# Mutating a minibinder against a histidine triad protein

The target is a histidine triad (HIT) protein from Alteromonadales: MTVVEQIVRREVDAVILYETDNVIAFLDHDPINLGHALICPKKPYHDFIDVPEDVMAEILLVARAIYRKIVKKYSSEGVSLLQNNGSFNELKHFHLHIFPRFNNDGFRWVSAEMGLQSMVKLQAEAIGLGDDGFV

The starting design is a 65-residue minibinder: MDRITIYTYIGDAEIRVTVEKKDGEYIITLVEEKDGEEEEDEATLPDDLGISPLELFDLVLDILF

The two are predicted to dock like this:
């Protein structure tokens, strides 16, 4: 049983923001910035590709509602959305992060320093991503 | 999606507003829970407004807050 399932059952406390037939959204207790919420299916789908399309549509509708409330409440300079899959999903349950962004808030991309890629390298990289039937 | 519940918190009270589409109607339920006790109000609107439960809830919140 995942922690999200426990929250749905009210076995673990959370500050719930939205709940639909298939979705629950609540505040992250260890936020990147105040107002950081997690939007989850009630069922324990693990990864992005496991979530049924109708459930994903509900998730995105709730995300858009939270987005509007974040901008209104915090007057934030932006909003970030992030979702981890595979071994990077520490909850073992799909959860979409949504949180306010501010200049110099310390949240940024950190890369493996691959550097800028030439057009030729990018075209080579696209093989198997967009065209998967041409080999 | 036929039902959405939105939670808000005022002081030590939890307020839940549910918008549910059922049998040609939108049913709007407001529940205030404080100190383990609940108070409930309900309103009903026709469902021919051409909006989703989420959109209707956003309108209700704009009116109330």
């Amino acid at each position: 049983m995942t922690v999200v399932e426990q929250i749905v059952r009210r076995e673990v406390d959370a500050v719930i923001l939205y709940e639909t037939d298939n979705v629950i959204a609540f505040l992250d207790h260890d936020p990147i910035n105040l107002g950081h919420a997690l939007i989850c299916p009630k069922k324990p789908y693990h990864d992005f590709i496991d979530v049924p399309e109708d459930v994903m549509a509900e998730i995105l509708l709730v995300a858009r509602a939270i987005y509007r409330k974040i901008v209104k409440k915090y007057s934030s300079e932006g909003v970030s959305l992030l979702q981890n899959n595979g071994s990077f999903n520490e909850l073992k349950h799909f959860h979409l992060h949504i949180f306010p962004r501010f200049n110099n808030d310390g949240f940024r991309w950190v890369s493996a320093e691959m550097g800028l890629q030439s057009m030729v390298k990018l075209q080579a990289e696209a093989i198997g991503l967009g065209d998967d039937g041409f080999v | 999606m036929d039902r959405i519940t939105i939670y808000t918190y005022i002081g030590d009270a939890e307020i839940r507003v549910t918008v549910e589409k059922k049998d040609g109607e939108y049913i709007i339920t407001l529940v205030e829970e404080k100190d383990g006790e609940e108070e409930e109000d309900e309103a009903t609107l026709p469902d021919d407004l051409g909006i989703s439960p989420l959109e209707l809830f956003d309108l209700v919140l704009d009116i109330l807050f």

The site on the target has two main parts. One is a strand from Leu17 to Thr20, flanked by loop residues Arg10, Val15, Ile16 and Asp21. The other is a helical face carrying Glu58, Leu61, Val62, Ala65, Arg68 and Lys69. The binder starts with its first strand paired along the target's strand and its helix against that face.

Every structure and binding outcome here comes from a prediction model, not from measurement. Each candidate mutates the working design, the best so far, and is compared with it.

## Threonine 5 to lysine

Binder Thr5, in the first strand, pairs its backbone with target Glu19. Would lysine here disrupt binding?

Result: Yes, predicted binding weakens, so the mutation is dropped.

The model cannot place this candidate confidently. Lysine could make the same backbone bond, so the contacts offer no explanation, though threonine's branched side chain may help hold the strand's shape.

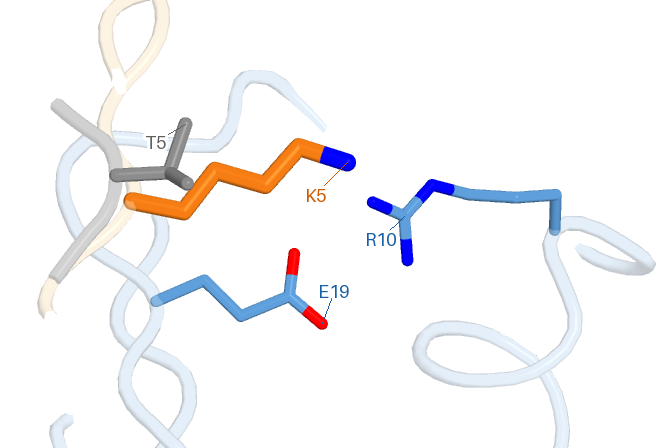
Threonine 5 to lysine, overlaid on the earlier pose, with the old side chain gray, the new one orange, and target Arg10 and Glu19 blue. Each close-up shows one of several predicted models, with close polar atoms joined by dashes; only those that persist from model to model count as bonds in the text.

## Arginine 3 to tryptophan, isoleucine 4 to methionine, leucine 54 to valine, aspartate 62 to glycine

In the binder's strand, Arg3 grazes target residues 19 to 21 and Ile4 rests on target Thr20. In its helix, Leu54 meets target Leu61 and Ala65, while Asp62 brushes target Lys69 and Lys72. In what direction, if any, would these mutations move binding?

Result: Downward, by prediction. None is kept.

No reliable pose emerges. Valine and glycine both suit helices poorly, but the blame could lie with any of the four.

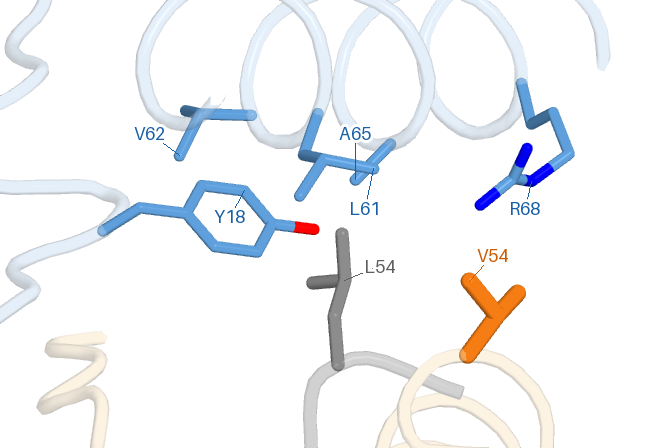
Leucine 54 to valine, overlaid on the earlier pose, near target Leu61, Val62 and Ala65.

## Isoleucine 6 to serine

Binder Ile6 lies against target Tyr18. Is the serine variant worse at binding than the working design?

Result: No, it is predicted to be better, and becomes the working design.

Ser6 still touches target Tyr18. A small, uncharged side chain may let the strands settle together more comfortably.

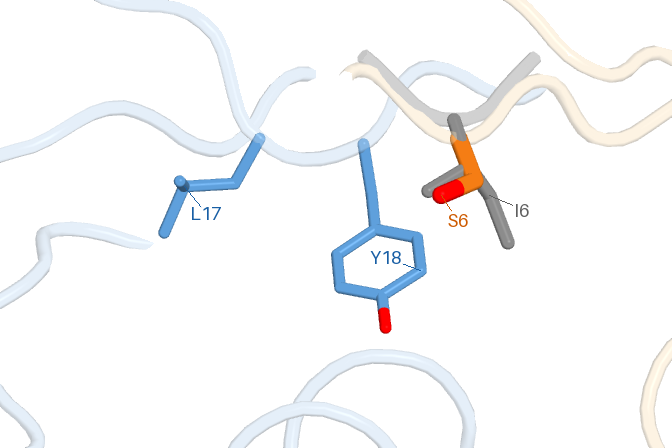
Isoleucine 6 to serine, beside target Leu17 and Tyr18.

## Arginine 3 to lysine

Binder Arg3 only skims target Glu19, Thr20 and Asp21. Would lysine disrupt binding?

Result: No, modelled binding looks undisturbed. Arginine stays.

Lys3 keeps the positive charge and the same glancing contacts, so the target probably sees little difference.

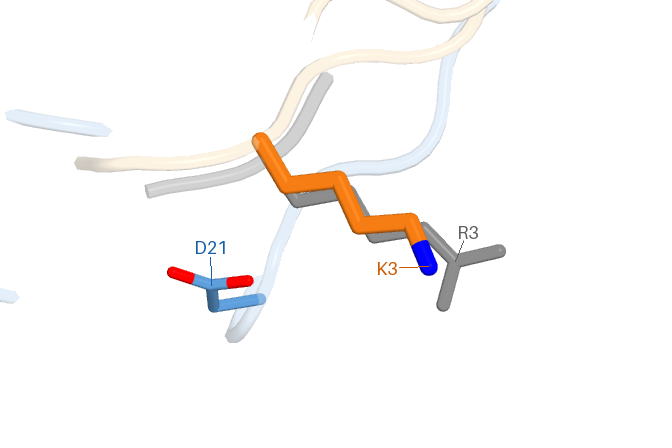
Arginine 3 to lysine, near target Asp21.

## Tyrosine 7 to phenylalanine, threonine 8 to asparagine, glutamate 39 to threonine, aspartate 58 to glutamate

Binder Tyr7 hydrogen-bonds to target Arg10 and Glu19, covers Ile16 and Leu17, and pairs with the Leu17 backbone. Binder Asp58 forms a salt bridge with target Arg68, while Thr8 and Glu39 have no lasting target contact. Which way, if any, would binding move?

Result: Upward, in the model. All four carry forward.

Phe7 gives up the side-chain hydrogen bonds, keeps the rest and adds contact with target Tyr18. Binder Glu58 retains the salt bridge, and Asn8 and Thr39 remain uninvolved. Better ring packing or glutamate's longer reach could be responsible.

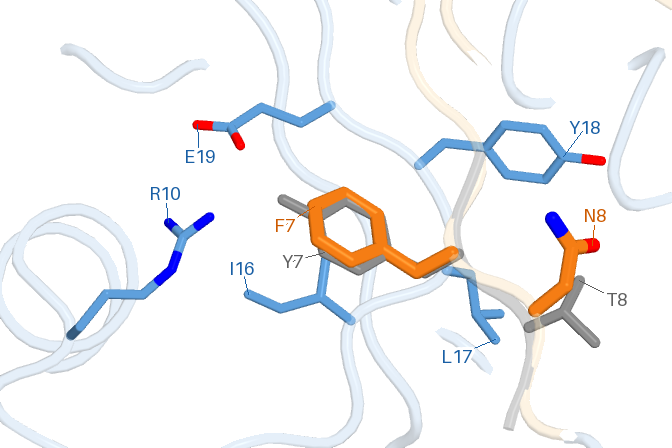
Tyrosine 7 to phenylalanine and threonine 8 to asparagine, with target Arg10 and Ile16 through Glu19.

## Isoleucine 4 to histidine

Binder Ile4 now sits against target Tyr18 and Thr20. Does the histidine variant bind worse?

Result: Yes, it is predicted to be far worse, and is discarded.

The model finds no convincing placement. A flat, polar ring probably fits badly where a branched, greasy side chain sat.

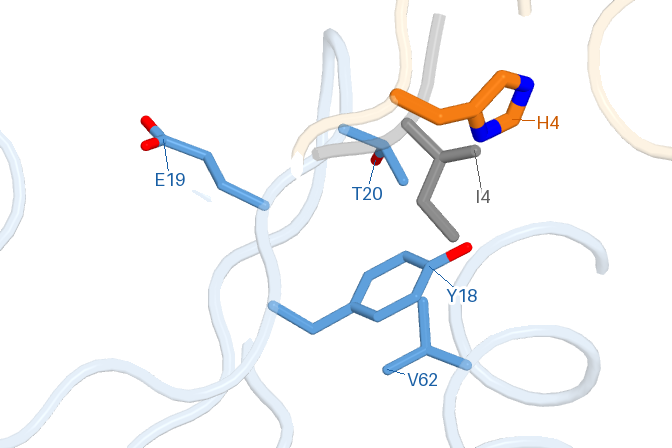
Isoleucine 4 to histidine, among target Tyr18, Glu19, Thr20 and Val62.

## Arginine 3 to glutamine, serine 6 to methionine, phenylalanine 7 to arginine, leucine 54 to isoleucine

Binder Arg3 is barely engaged, Ser6 touches target Tyr18, Phe7 spans target Ile16 to Tyr18, and Leu54 contacts target Leu61. Would these mutations disrupt binding?

Result: Yes, predicted binding falls sharply. The set is dropped.

The pose becomes uncertain. One suspect is binder Arg7, which replaces a hydrophobic ring with a positive charge near target Arg10, but its effect is not isolated.

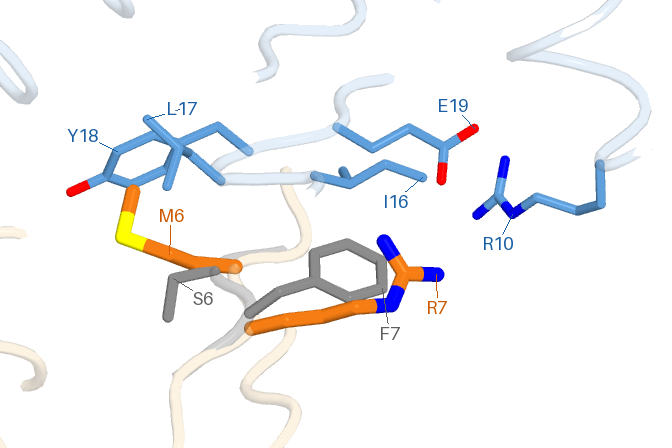
Phenylalanine 7 to arginine and serine 6 to methionine, overlaid on the earlier pose, with target Arg10 and Ile16 through Glu19.

## Aspartate 2 to asparagine, leucine 54 to methionine

Binder Asp2, in the opening loop, makes a backbone hydrogen bond with target Asp21, putting like charges close together. Binder Leu54 leans on target Leu61. In what direction, if any, would this pair move binding?

Result: Upward, as computed. Both join the working design.

Asn2 keeps the bond without the repulsion, and Met54 still meets target Leu61. Charge relief is a plausible reason, though flexible methionine may also fit better.

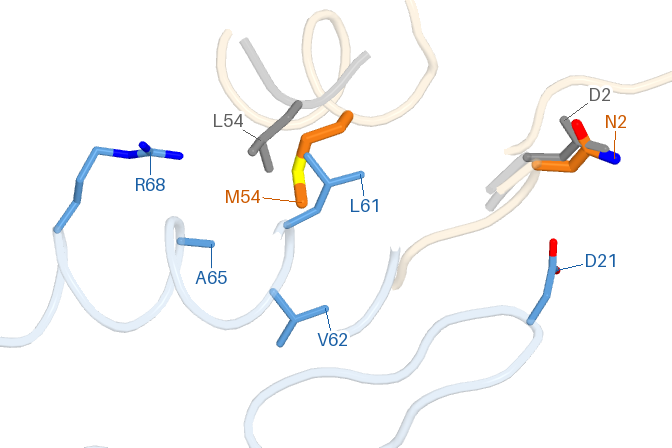
Leucine 54 to methionine and aspartate 2 to asparagine, with target Asp21, Leu61, Val62 and Ala65.

## Isoleucine 4 to valine

Binder Ile4 rests on target Thr20. Is the valine variant a worse binder?

Result: Yes, the prediction is worse, so isoleucine stays.

Val4 preserves that contact but is one carbon smaller, and may fill the space less completely.

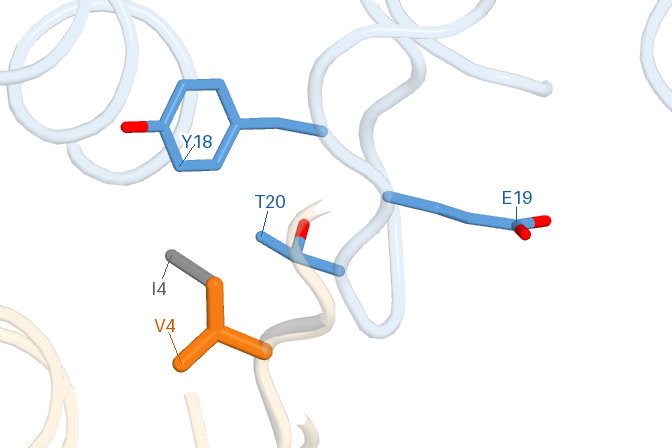
Isoleucine 4 to valine, beside target Tyr18, Glu19 and Thr20.

## Methionine 1 to phenylalanine, isoleucine 4 to phenylalanine

Binder Met1 lies on target Thr20 and Glu58, and Ile4 also meets that threonine. Would two aromatic rings disrupt binding?

Result: Yes, severely, according to the model. Neither is kept.

Both rings retain the old contacts, and Phe1 also reaches target Leu61. However, binder Arg3 loses a backbone bond to target Asp21, and Phe7 leaves target Tyr18. The added bulk may shift the strand.

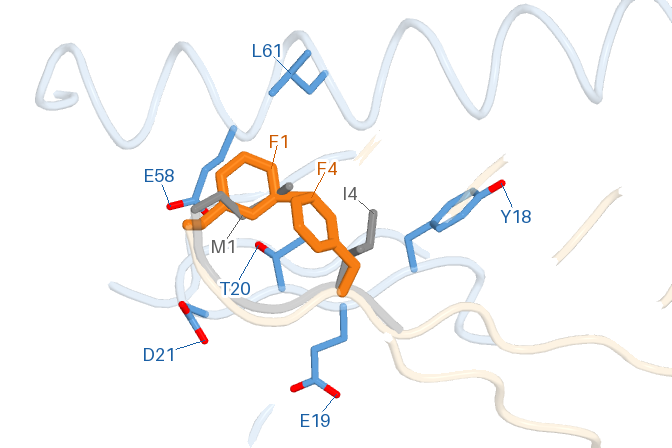
Methionine 1 and isoleucine 4 to phenylalanine, with target Tyr18, Thr20, Glu58 and Leu61.

## Phenylalanine 57 to asparagine

Phe57, on the binder's helix, presses against target Tyr18. Which way, if any, would asparagine move binding?

Result: Upward, by prediction. Asn57 is carried forward.

Asparagine makes no steady target contact, but others appear: binder Met1 reaches target Leu61, Ile4 meets target Tyr18, and Asn8 hydrogen-bonds to target Lys69. The ring may have been keeping its neighbors from seating fully.

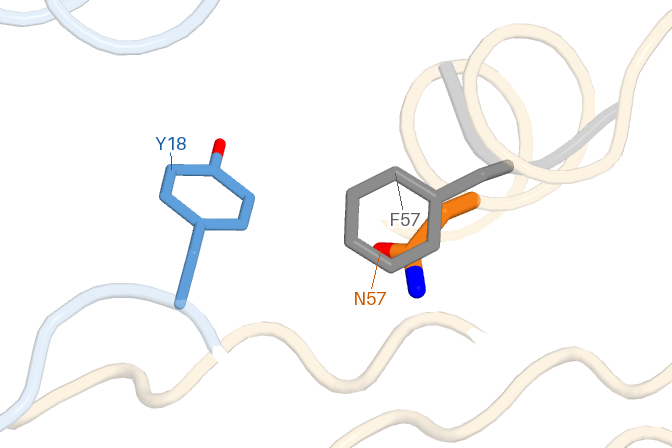
Phenylalanine 57 to asparagine, near target Tyr18.

## Tyrosine 9 to phenylalanine

Binder Tyr9 lies against target Val15 and Ile16 and hydrogen-bonds to the Ile16 backbone. Is the phenylalanine variant worse at binding?

Result: Yes, far worse in the model. Tyrosine stays.

The candidate has no dependable pose. Only a hydroxyl has been removed, which suggests that its bond anchors this end of the strand.

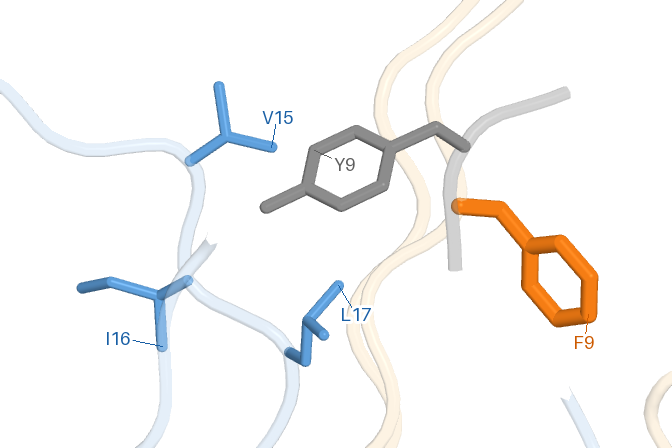
Tyrosine 9 to phenylalanine, overlaid on the earlier pose, with target Val15, Ile16 and Leu17.

## Isoleucine 4 to alanine, leucine 61 to isoleucine

Binder Ile4 contacts target Tyr18 and Thr20, while the binder's Leu61 just brushes target Lys69. Would these mutations disrupt binding?

Result: Yes, predicted binding declines, and both are dropped.

Ala4 hardly reaches the target strand, and Ile61 remains marginal. Binder Met54 and Glu58 pick up target Tyr18, but Met1 loses target Leu61. Lost packing at position 4 is the likelier cause, in line with the valine result.

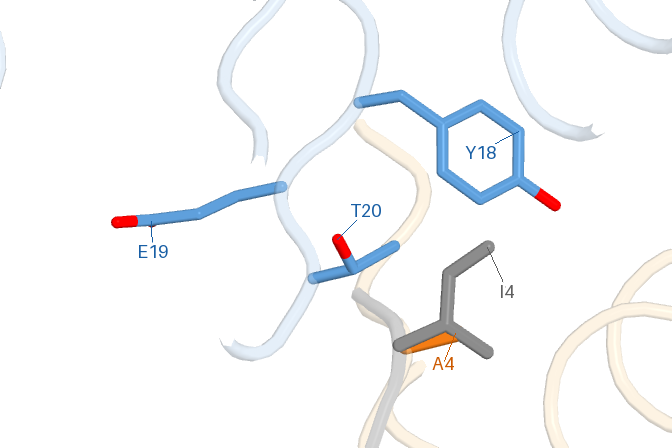
Isoleucine 4 to alanine, beside target Tyr18, Glu19 and Thr20.

## Arginine 3 to glutamate, isoleucine 4 to valine, phenylalanine 7 to tyrosine, asparagine 8 to glutamine

Binder Arg3 pairs its backbone with target Asp21, Ile4 and Phe7 rest along the target strand, and Asn8 bonds to target Lys69. In what direction, if any, would binding move?

Result: No direction; predicted binding stays about level. The working design is unchanged.

Glu3 adds backbone bonding with target Asp21, and Val4 keeps isoleucine's contacts. Tyr7 trades target Tyr18 for a bond to target Arg10, while binder Met54 gains Tyr18. Gln8 only grazes target Lys69. Gains and losses may cancel, masking the cost valine showed alone.

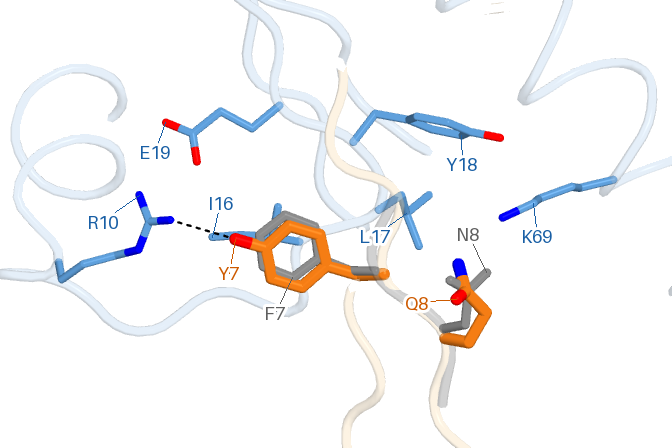
Phenylalanine 7 to tyrosine and asparagine 8 to glutamine, with target Arg10, Ile16, Leu17, Tyr18 and Lys69.

## Arginine 3 to lysine, revisited

Unlike in the earlier test, binder Arg3 now has a backbone bond to target Asp21. Is the lysine variant worse in this setting?

Result: No, it is predicted to be about equivalent. Arginine remains.

Lys3 makes the same bond, suggesting that this position works mainly through its backbone.

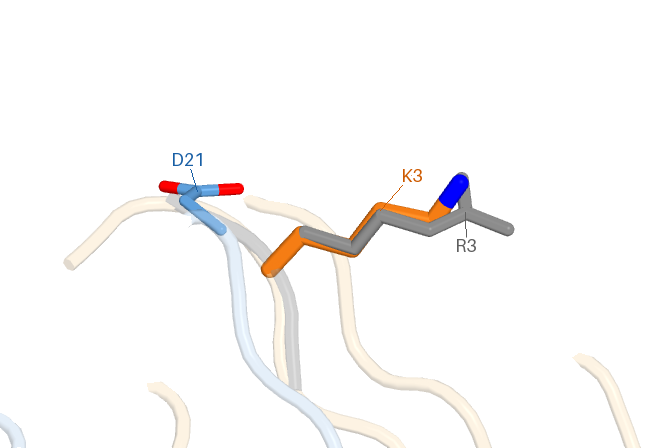
Arginine 3 to lysine, next to target Asp21.

## Phenylalanine 7 to tyrosine, aspartate 47 to serine, leucine 61 to glutamate

Binder Phe7 covers target Ile16 to Tyr18, Asp47 sits in a loop without steady target contact, and the binder's Leu61 skims target Lys69. Would these mutations disrupt binding?

Result: No, they enhance predicted binding. All three are adopted.

Binder Glu61 forms a salt bridge with target Lys69, which loses its bond to Asn8. Tyr7 again exchanges target Tyr18 for Arg10, and Ser47 stays uninvolved. The new charge pair is an appealing explanation, though it is not tested alone.

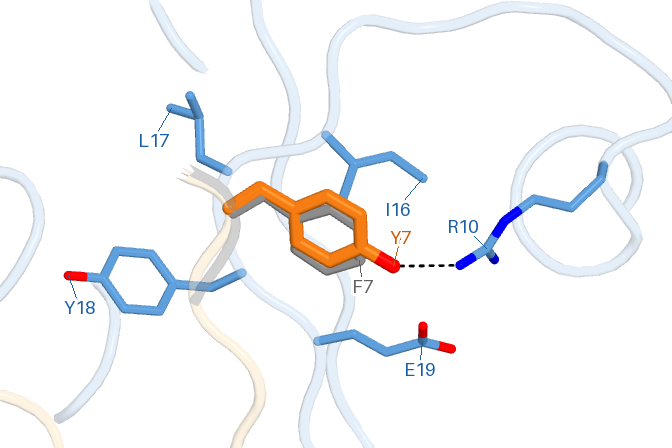
Phenylalanine 7 to tyrosine, with target Arg10 and Ile16 through Glu19.

## Asparagine 2 to lysine, serine 6 to methionine, asparagine 57 to isoleucine, glutamate 58 to methionine

Binder Asn2 bonds to target Asp21, Ser6 touches target Tyr18, and Asn57 barely reaches that ring. Binder Glu58 pairs with target Arg68. Which way, if any, would binding move?

Result: Downward, as modelled. The set is discarded.

Lys2 keeps the backbone bond, Met6 extends to target Lys69, and Ile57 has no steady contact. Binder Asn8 regains target Lys69, but Met54 loses target Ala65. Met58 merely lies against target Arg68, so the missing salt bridge may contribute, as may the bulk at position 6.

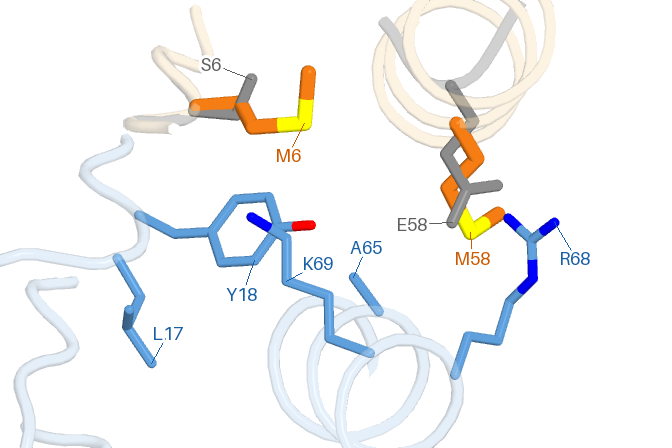
Serine 6 and glutamate 58 to methionine, with target Tyr18, Ala65, Arg68 and Lys69.

## Serine 6 to aspartate

Binder Ser6 sits against target Tyr18. Does the aspartate variant bind worse?

Result: Yes, it is predicted to be much worse. Serine stays.

Asp6 keeps that contact and even gains a salt bridge with target Lys69, so the contacts do not explain the loss. Tucking a charge beside the ring may cost more than the bridge repays, and aspartate also suits strands poorly.

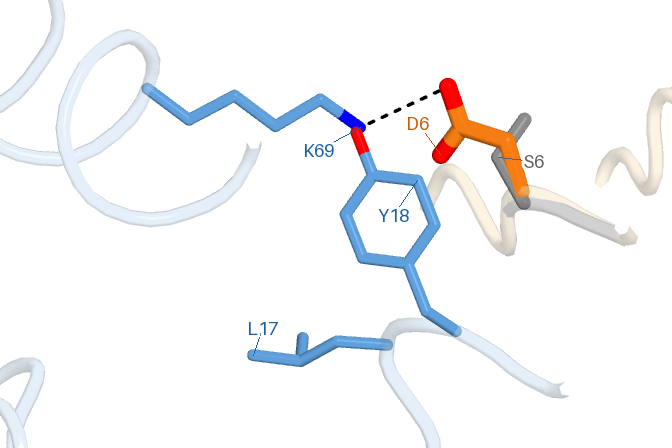
Serine 6 to aspartate, with target Leu17, Tyr18 and Lys69.

## Threonine 5 to asparagine, tyrosine 7 to arginine, glutamate 61 to aspartate

Binder Thr5 pairs with target Glu19, Tyr7 bonds to target Arg10 while covering Ile16 and Leu17, and Glu61 bridges to target Lys69. Would these mutations disrupt binding?

Result: Yes, predicted binding drops steeply. None is kept.

Asn5 and Asp61 preserve their predecessors' contacts, but Arg7 retains only the backbone bond to target Leu17. Binder Tyr9 also loses target Val15 and its bond to Ile16. Removing the ring at position 7 may loosen this end of the strand, although the other mutations could contribute.

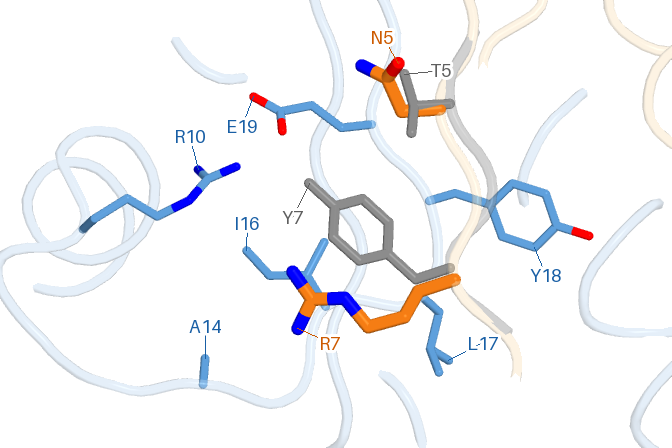
Tyrosine 7 to arginine and threonine 5 to asparagine, with target Arg10, Ile16, Leu17 and Glu19.

## The final design

The best design overall is the candidate that introduced Glu61: MNRITSYNYIGDAEIRVTVEKKDGEYIITLVEEKDGEETEDEATLPSDLGISPMELNELVEDILF

It differs from the start at Asn2, Ser6, Asn8, Thr39, Ser47, Met54, Asn57, Glu58 and Glu61. Its interface is confidently modelled, and its predicted binding is far better than the starting design's.

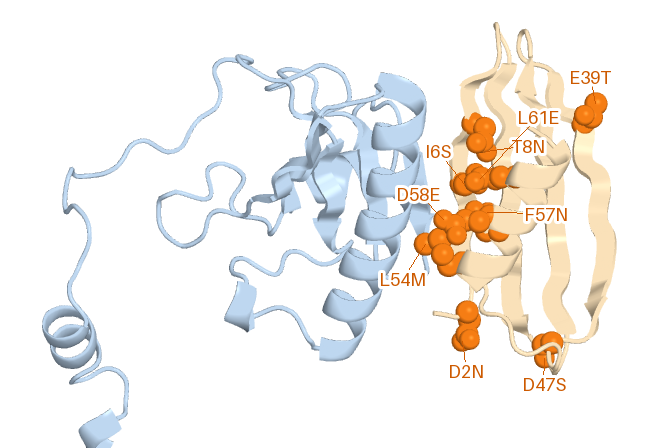
The final complex, with the target pale blue, the binder pale orange, and side chains that differ from the start as orange spheres.

## What this target wants

The predictions favor a binder strand whose positions 3, 5 and 7 pair with the backbone of target Asp21, Glu19 and Leu17. On that strand they favor isoleucine at 4 against target Tyr18 and Thr20, threonine at 5, and small, neutral serine at 6. Position 7 does well with either aromatic ring tried, whereas position 9 appears to need tyrosine's hydroxyl for the target Ile16 backbone. Position 3 accepts lysine as readily as arginine.

Around the strand, the favored design sets binder Met1 and Met54 against the target's helix, with neutral Asn2 near target Asp21. Binder glutamates at 58 and 61 answer target Arg68 and Lys69. These residues are never varied alone, so their individual worth is less certain.

The predictions argue against rings or smaller side chains at binder position 4, lysine at 5, aspartate at 6, phenylalanine at 57 and, probably, arginine at 7. Around target Tyr18 especially, they seem to reward a comfortable fit more than an extra contact.